Engineer: The target is a DUF2508 family protein from Anaerotruncus colihominis, possibly just one domain of it: MFKSRQKGKEHMNISTLECIHKLLKDKTEEINKKEREAQKLLYELQESDTADESLIKKQETIANAYEKYYIKLVRALNDFVDQDW

The starting binder is a nanobody: QVQLVESGGGLVQPGGSLRLSCAASGFSIWNYWLNWYRQVPGQGLEWVTSILSPNYAQYADSVKGRFTVSRDNPKSTVSLQMNSLKPEDTGVYYCMAQNVVNPDDEHWGQGTQVTVSS

The predicted pose of the binder on its target:
């Protein structure tokens, strides 16, 4: 539950805060799922006799990109929850 | 059915090393902060380290440079490599998982004893 703050007459509608919070949680879960799928494929390629190094490197880049943005979303979610609104 | 089980504790001399492991079952560790805490006799519970992903971990100042946390999501494990151990590292080490989006969803292990002594 978010609290409205009256410091300097700044405040935000509670239902808007709840909407933004849900969007951050949903996107965080979505990106985590995509990272999980990308890491699973990377692991399978690394254990395969048939994948070449170029394909492995490409998949590694994809998995790393999802991990990077998952971390950013988790940090943003935590900052949003900890903010005095 | 949800369970975290720590292992790898024991008695070690100062300057020595230990590797702790924590195995999760009954839930997926994806989308969880994985944490190590320790209980020193006669003191409160102390946070040691947290890991969100293979490339994002945080450490208490007292263990930075000596301890390394890692996670293996496919194998549902988290590990703690403890080097340059000191007597003040003695305690019961607990593994804890907390859901990233639902903080009330947390699971604790039963602990493993680490004793650093001559």
């Amino acid at each position: 539950m978010f609290k409205s703050r009256q410091k300097g007459k700044e405040h935000m509608n509670i239902s808007t805060l709840e909407c933004i919070h849900k969007l951050l949680k949903d996107k965080t879960e979505e990106i985590n799922k995509k990272e999980r799928e990308a890491q699973k494929l990377l692991y399978e390629l690394q254990e395969s006799d048939t994948a070449d190094e170029s394909l492995i490197k490409k998949q590694e880049t994809i998995a790393n990109a999802y991990e990077k943005y998952y971390i950013k979303l988790v940090r943003a979610l935590n900052d949003f929850v900890d903010q005095d609104w | 059915q949800v369970q975290l089980v720590e292992s790898g504790g024991g008695l070690v001399q100062p300057g020595g090393s230990l590797r702790l492991s924590c195995a999760a079952s009954g839930f997926s560790i994806w989308n969880y902060w994985l944490n190590w805490y320790r209980q020193v006799p006669g003191q409160g519970l102390e946070w040691v380290t947290s890991i969100l992903s293979p490339n994002y971990a945080q450490y208490a100042d007292s263990v930075k440079g000596r301890f390394t946390v890692s996670r293996d999501n496919p194998k549902s494990t988290v590990s703690l490599q403890m080097n340059s151990l000191k007597p003040e590292d003695t305690g019961v080490y607990y593994c804890m998982a907390q859901n990233v989006v639902n903080p009330d969803d947390e699971h604790w292990g039963q602990g493993t004893q680490v004793t650093v002594s001559s």

How does it sit?

Analyst: Against the target's helices, though every structure and binding outcome here is computed, not measured. Numbering runs sequentially along each chain, without an antibody scheme.

In CDR1, Trp30 lies against the target's Glu35, Arg36 and Gln39, Asn31 meets its Asn32 and hydrogen-bonds to its Tyr70, and Trp33 touches its Val74. In CDR2, Leu52 covers the target's Tyr70, Ile71 and Val74, Ser53 and Asn55 hydrogen-bond to its Glu67, and Tyr56 rests on its Ile71 and Arg75. In CDR3, Val100 meets the target's Val74, and Val101 its Lys25, Thr28 and Glu29.

Engineer: The first trial puts arginine in place of Ser53 and glutamate in place of Asp105. Where does it land relative to the start?

Analyst: Far above it in predicted binding. Serine reached only the target's Glu67. Arginine forms a salt bridge with its Glu35, hydrogen-bonds to its Asn32 and lies along Glu67, Tyr70 and Ile71, though the binder's Asn55 loses Glu67. Position 105 makes no steady contact either way, so arginine's reach and charge are the likelier cause. Both substitutions enter the parent sequence, the best design so far.

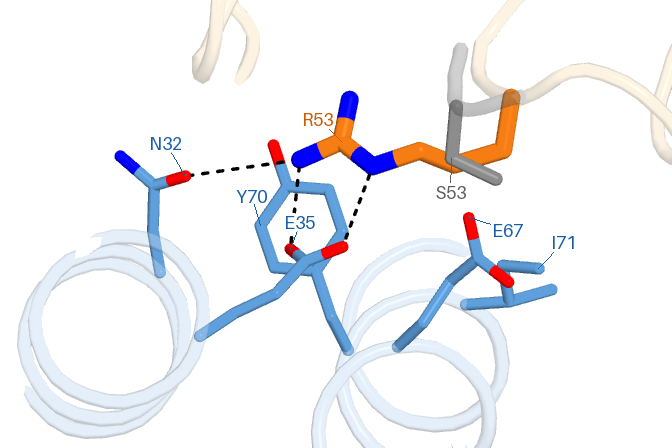
Arginine in place of Ser53 near target Asn32, Glu35, Glu67, Tyr70 and Ile71, with the old side chain gray, the new orange and target residues blue. These views use one predicted model apiece and draw its polar contacts as dashes; the discussion ignores those that don't recur across predictions.

Engineer: True or false: histidine in place of Asn31, lysine in place of Arg53 and tyrosine in place of Pro54 would boost affinity.

Analyst: False; predicted affinity drops sharply. The variant has no reliable placement, so its contacts can't be read. It replaces the side chains that hydrogen-bonded to the target's Tyr70 and Asn32, which may matter.

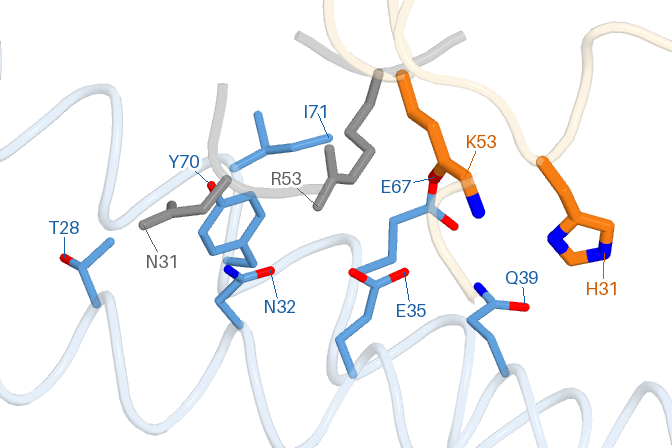
Lysine at 53 and histidine at 31 near target Asn32, Glu35 and Tyr70.

Engineer: What's the verdict on histidine in place of Tyr32 and proline in place of Leu52?

Analyst: Unfavourable, with much weaker predicted binding and an uncertain pose. Tyr32 only grazed the target's Tyr70, whereas Leu52 covered a hydrophobic patch. Proline is shorter and constrains the backbone, making it the likelier culprit.

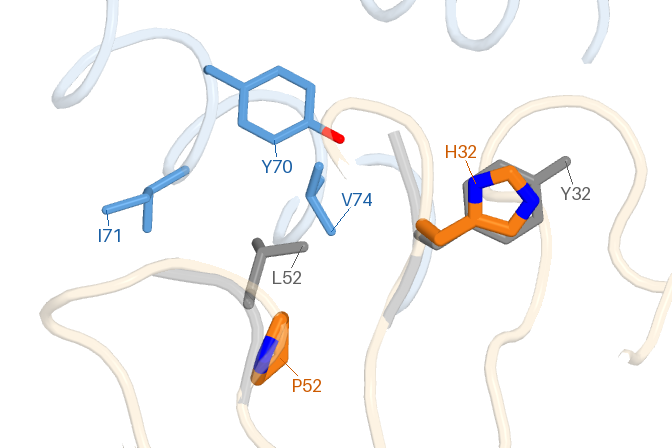
Proline at 52 and histidine at 32, overlaid on the parent's pose, near target Tyr70, Ile71 and Val74.

Engineer: With phenylalanine in place of Ser28, isoleucine in place of Leu52 and lysine in place of Arg53, is the binder tighter or looser?

Analyst: Much looser in the prediction, with no dependable pose. Phenylalanine cannot make Ser28's hydrogen bond to the target's Arg36, but two central CDR2 residues change too, so blame can't be assigned.

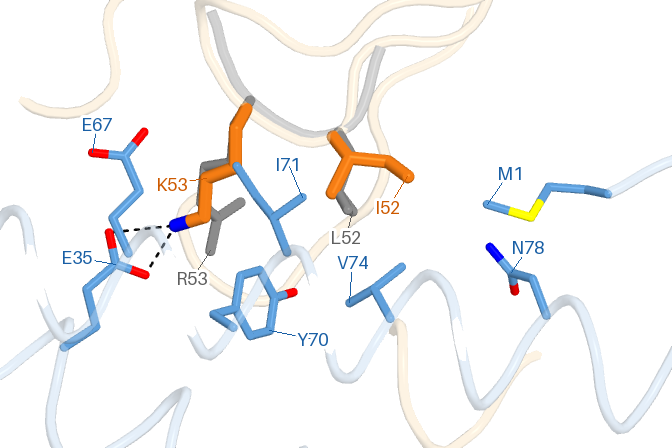
Lysine at 53 and isoleucine at 52 near target Glu35, Glu67, Tyr70, Ile71 and Val74.

Engineer: Predict the consequence of histidine in place of Arg53, valine in place of Pro54 and methionine in place of Val101.

Analyst: Probably far weaker engagement, and the placement is unresolved. Histidine is shorter than arginine and mostly neutral, so it is unlikely to keep the salt bridge to the target's Glu35. The other substitutions may contribute.

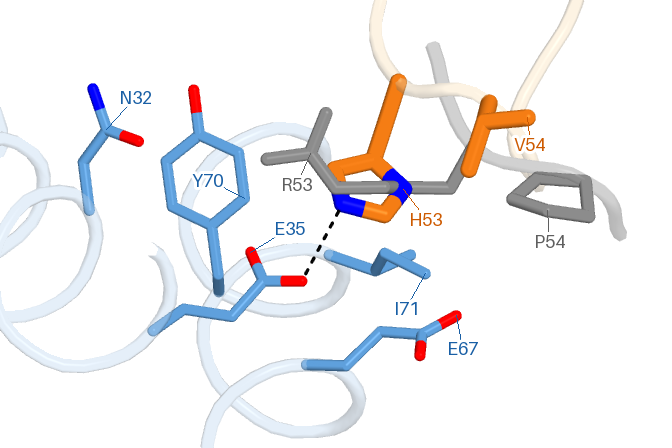
Histidine at 53 and valine at 54 near target Asn32, Glu35 and Glu67.

Engineer: Do isoleucine in place of Tyr32, tyrosine in place of Arg53 and alanine in place of Tyr56 hurt or help?

Analyst: They hurt predicted binding badly, leaving no trustworthy pose. Position 53 loses its charge, and alanine presumably cannot cover the target's Ile71 and Arg75 as the ring of Tyr56 did.

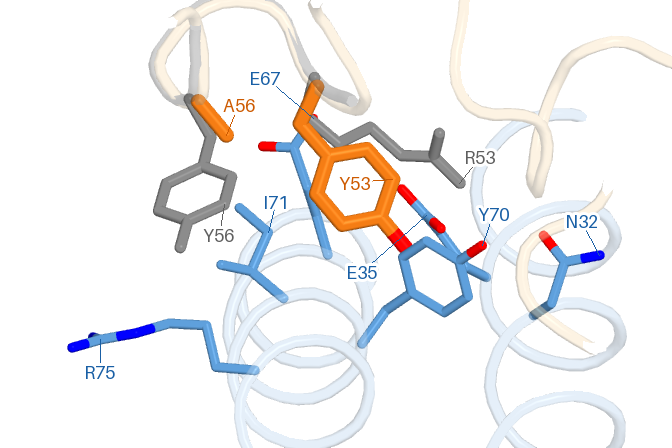
Tyrosine at 53 and alanine at 56, overlaid on the parent's pose, near target Glu35, Ile71 and Arg75.

Engineer: Where does phenylalanine in place of Arg53, with tryptophan in place of Val100, land relative to the parent sequence?

Analyst: Far below it in predicted binding, without a settled pose. Phenylalanine offers neither charge nor a hydrogen bond, and tryptophan may be too bulky where valine met the target's Val74.

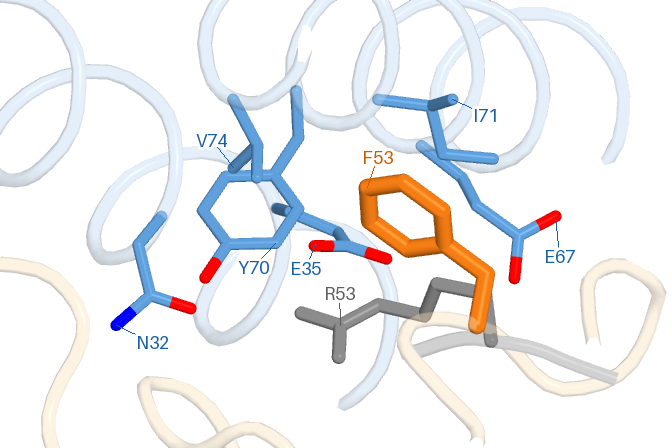
Phenylalanine at 53, overlaid on the parent's pose, near target Asn32, Glu35 and Tyr70.

Engineer: True or false: serine in place of Asn55, threonine in place of Val101 and serine in place of Asn102 would boost affinity.

Analyst: True, predicted affinity goes up. Threonine, shaped like valine, still fits against the target's Lys25, Thr28 and Glu29, and its hydroxyl adds a hydrogen bond to Glu29. That plausibly helps, though it isn't tested alone. Ser55 skims the target's Glu67 and Ile71, Ser102 makes no steady contact, and Trp33 eases off the target's Val74. All three substitutions join the parent sequence.

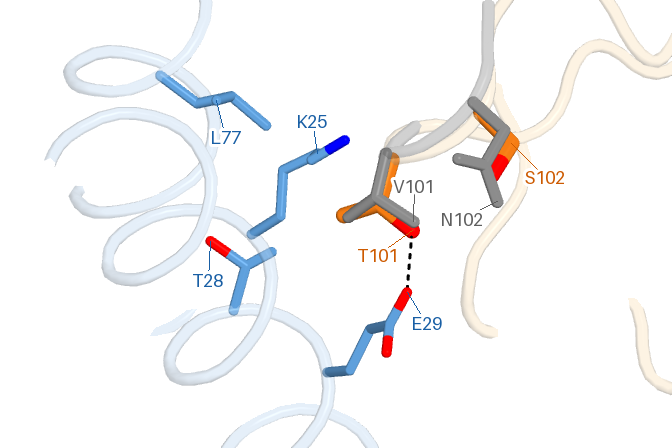
Threonine at 101 and serine at 102 near target Lys25, Thr28, Glu29 and Leu77.

Engineer: What's the verdict on glutamate in place of Trp30, histidine in place of Asn31 and methionine in place of Tyr56?

Analyst: Strongly unfavourable for predicted binding, with the pose in doubt. Two aromatic contacts disappear together, and glutamate may be repelled by the target's Glu35, where tryptophan lay.

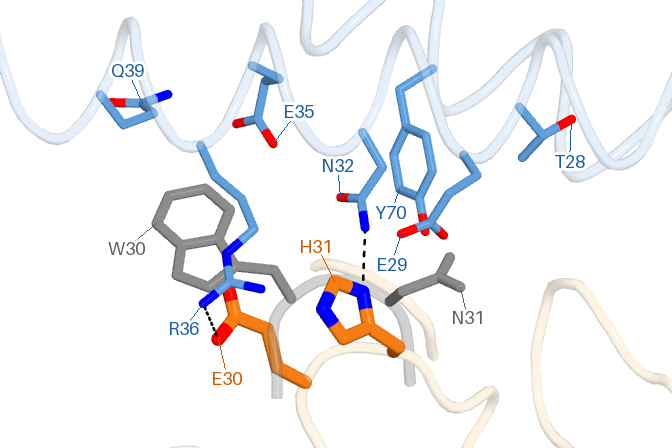
Glutamate at 30 and histidine at 31 near target Asn32, Glu35, Arg36, Gln39 and Tyr70.

Engineer: Tighter or looser with arginine in place of Asn31, arginine in place of Ser55 and lysine in place of Tyr56?

Analyst: Far looser, as predicted, and no placement is convincing. Arginine may crowd the spot where Asn31 bonded to the target's Tyr70, while lysine could put like charge beside the target's Arg75.

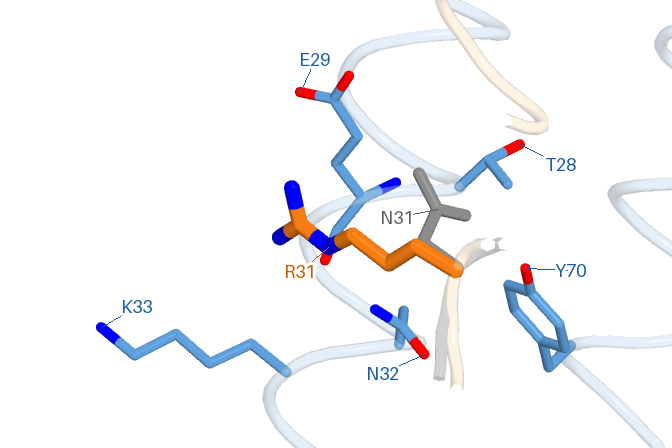
Arginine at 31, overlaid on the parent's pose, near target Glu29, Asn32 and Tyr70.

Engineer: Predict the consequence of isoleucine in place of Tyr32, isoleucine in place of Leu52 and lysine in place of Arg53.

Analyst: Probably much weaker engagement. Lysine forms salt bridges with the target's Glu35 and Glu67 but loses the hydrogen bond to its Asn32. Ile52 keeps only the target's Tyr70, and Ile32 makes no steady contact. Asn31 trades its hydrogen bond with that tyrosine for bonds to the target's Asn32 and Glu35. Extra polar contacts apparently don't offset the losses.

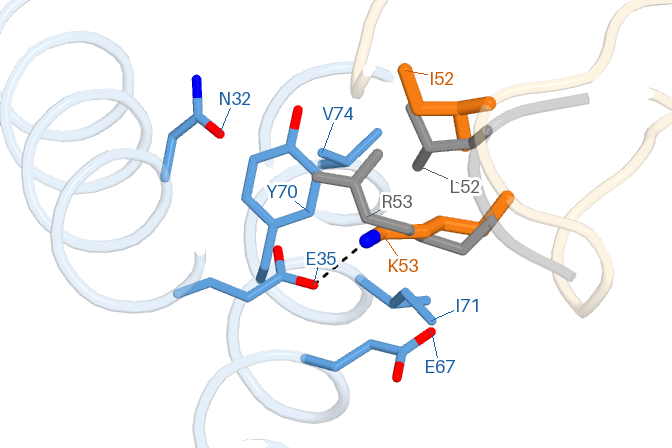
Lysine at 53 and isoleucine at 52 near target Asn32, Glu35, Glu67, Tyr70, Ile71 and Val74.

Engineer: Do tyrosine in place of Trp30 and lysine in place of Val100 hurt or help?

Analyst: They hurt predicted binding greatly, and the binder sits differently. Tyr30 has no steady contact, and Lys100 meets the target's Tyr70 instead of its Val74. A smaller ring at 30, or a charge near that hydrophobic valine, could undermine the original fit.

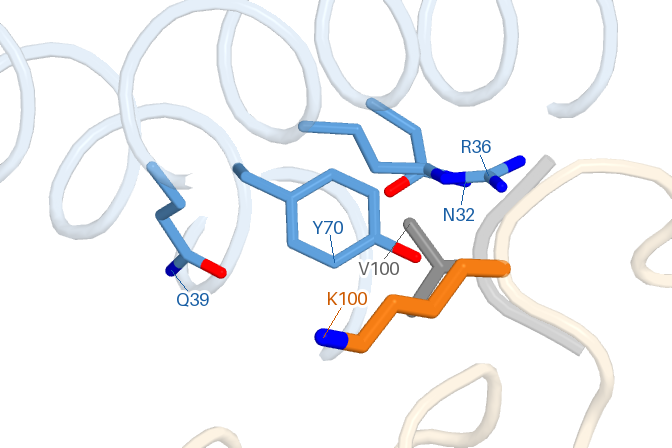
Lysine at 100, with the parent overlaid on the new pose, near target Asn32, Arg36, Gln39 and Tyr70.

Engineer: Where does leucine in place of Trp33, with tyrosine in place of Pro54, land?

Analyst: Far below the parent sequence in predicted binding, with no reliable pose. Both original residues only brush the target, so contacts don't explain it. They may support the loops' shape.

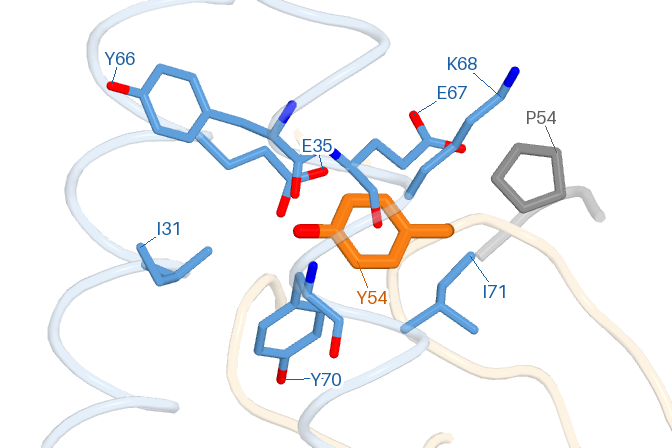
Tyrosine at 54, overlaid on the parent's pose, near target Tyr66, Glu67 and Lys68.

Engineer: True or false: isoleucine in place of Tyr32, lysine in place of Arg53 and threonine in place of Ser55 would boost affinity.

Analyst: False; expected affinity falls steeply. Lysine keeps the salt bridge to the target's Glu35 but not the bond to its Asn32. Trp30 and Asn31 gain hydrogen bonds, yet Asn31 loses its bond to the target's Tyr70, and the unchanged Leu52 slips off that tyrosine and Ile71. Thr55 only grazes the target. Charge at 53 seems insufficient, although Ile32 could also be responsible.

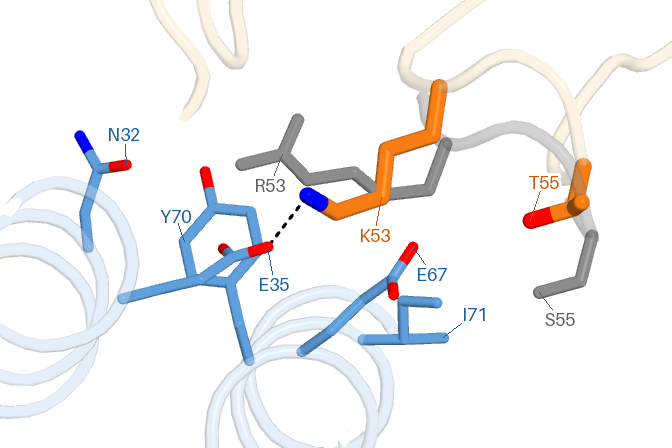
Lysine at 53 and threonine at 55 near target Asn32, Glu35, Glu67, Tyr70 and Ile71.

Engineer: What's the verdict on serine in place of Arg53 and valine in place of Thr101?

Analyst: Unfavourable, with much weaker predicted binding. Both restore starting residues. Ser53 and Ser55 hydrogen-bond to the target's Glu67, and Trp33 regains its Val74, but the bonds to the target's Asn32, Glu35 and Glu29 vanish. That suggests those bonds are worth more.

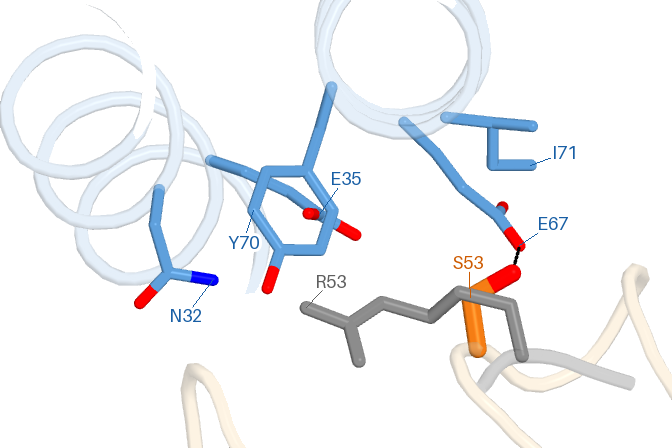
Serine at 53 near target Asn32, Glu35, Glu67, Tyr70 and Ile71.

Engineer: Tighter or looser with serine in place of Arg53, threonine in place of Gln98 and valine in place of Thr101?

Analyst: Much looser in the prediction. The same bonds are exchanged for ones to the target's Glu67. Position 98 has no steady contact before or after, and threonine there brings no rescue.

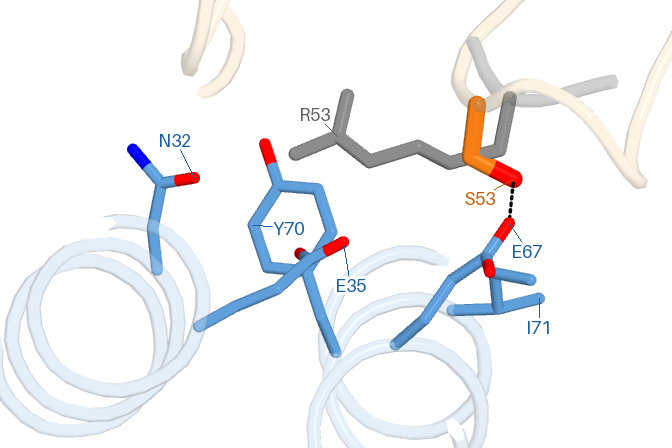
Serine at 53 near target Asn32, Glu35 and Glu67.

Engineer: Predict the consequence of aspartate in place of Ser28, serine in place of Leu52 and glycine in place of Pro54.

Analyst: Probably far weaker engagement, with an uncertain placement. Aspartate could in principle pair with the target's Arg36, but serine cannot match leucine's hydrophobic cover, and glycine may loosen CDR2.

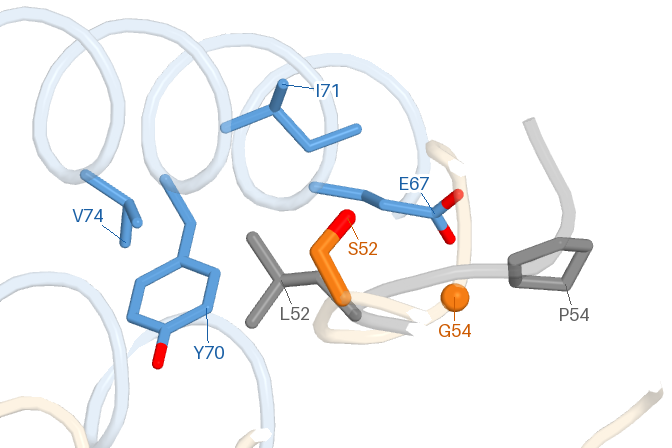
Serine at 52 and glycine at 54, overlaid on the parent's pose, near target Glu67, Tyr70, Ile71 and Val74.

Engineer: Which design is best overall?

Analyst: The one from the eighth trial, carrying Arg53, Ser55, Thr101, Ser102 and Glu105. It is predicted to bind far better than the start, with a confidently modelled interface: QVQLVESGGGLVQPGGSLRLSCAASGFSIWNYWLNWYRQVPGQGLEWVTSILRPSYAQYADSVKGRFTVSRDNPKSTVSLQMNSLKPEDTGVYYCMAQNVTSPDEEHWGQGTQVTVSS

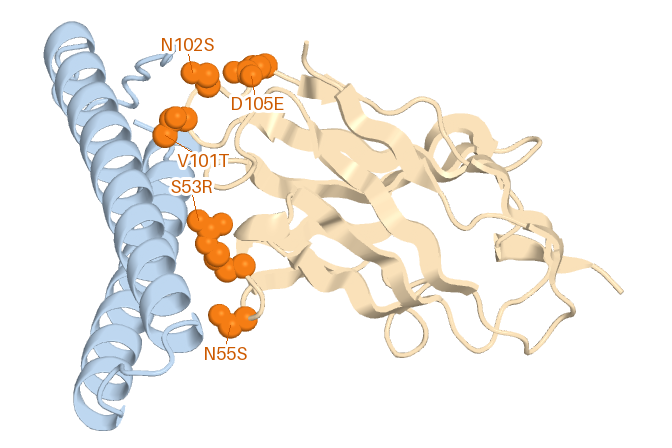
The final complex, with the target pale blue, the binder pale orange and side chains that differ from the start as orange spheres.

Engineer: What does this target want from a binder?

Analyst: The predictions favor arginine at 53, spanning the target's Asn32, Glu35 and Tyr70, beside leucine at 52 on its hydrophobic Tyr70, Ile71 and Val74. They favor large aromatics at 30 and 56, a compact hydrophobic residue at 100, and small hydrogen-bonding residues at 28, 31 and 101 for the target's Arg36, Tyr70 and Glu29.

They disfavor replacing Arg53, even with lysine, reshaping Leu52, or putting charges at 30, 56 or 100. Lightly contacting Tyr32, Trp33 and Pro54 also look safer left alone. Every trial combines substitutions, so each single-position preference remains an inference.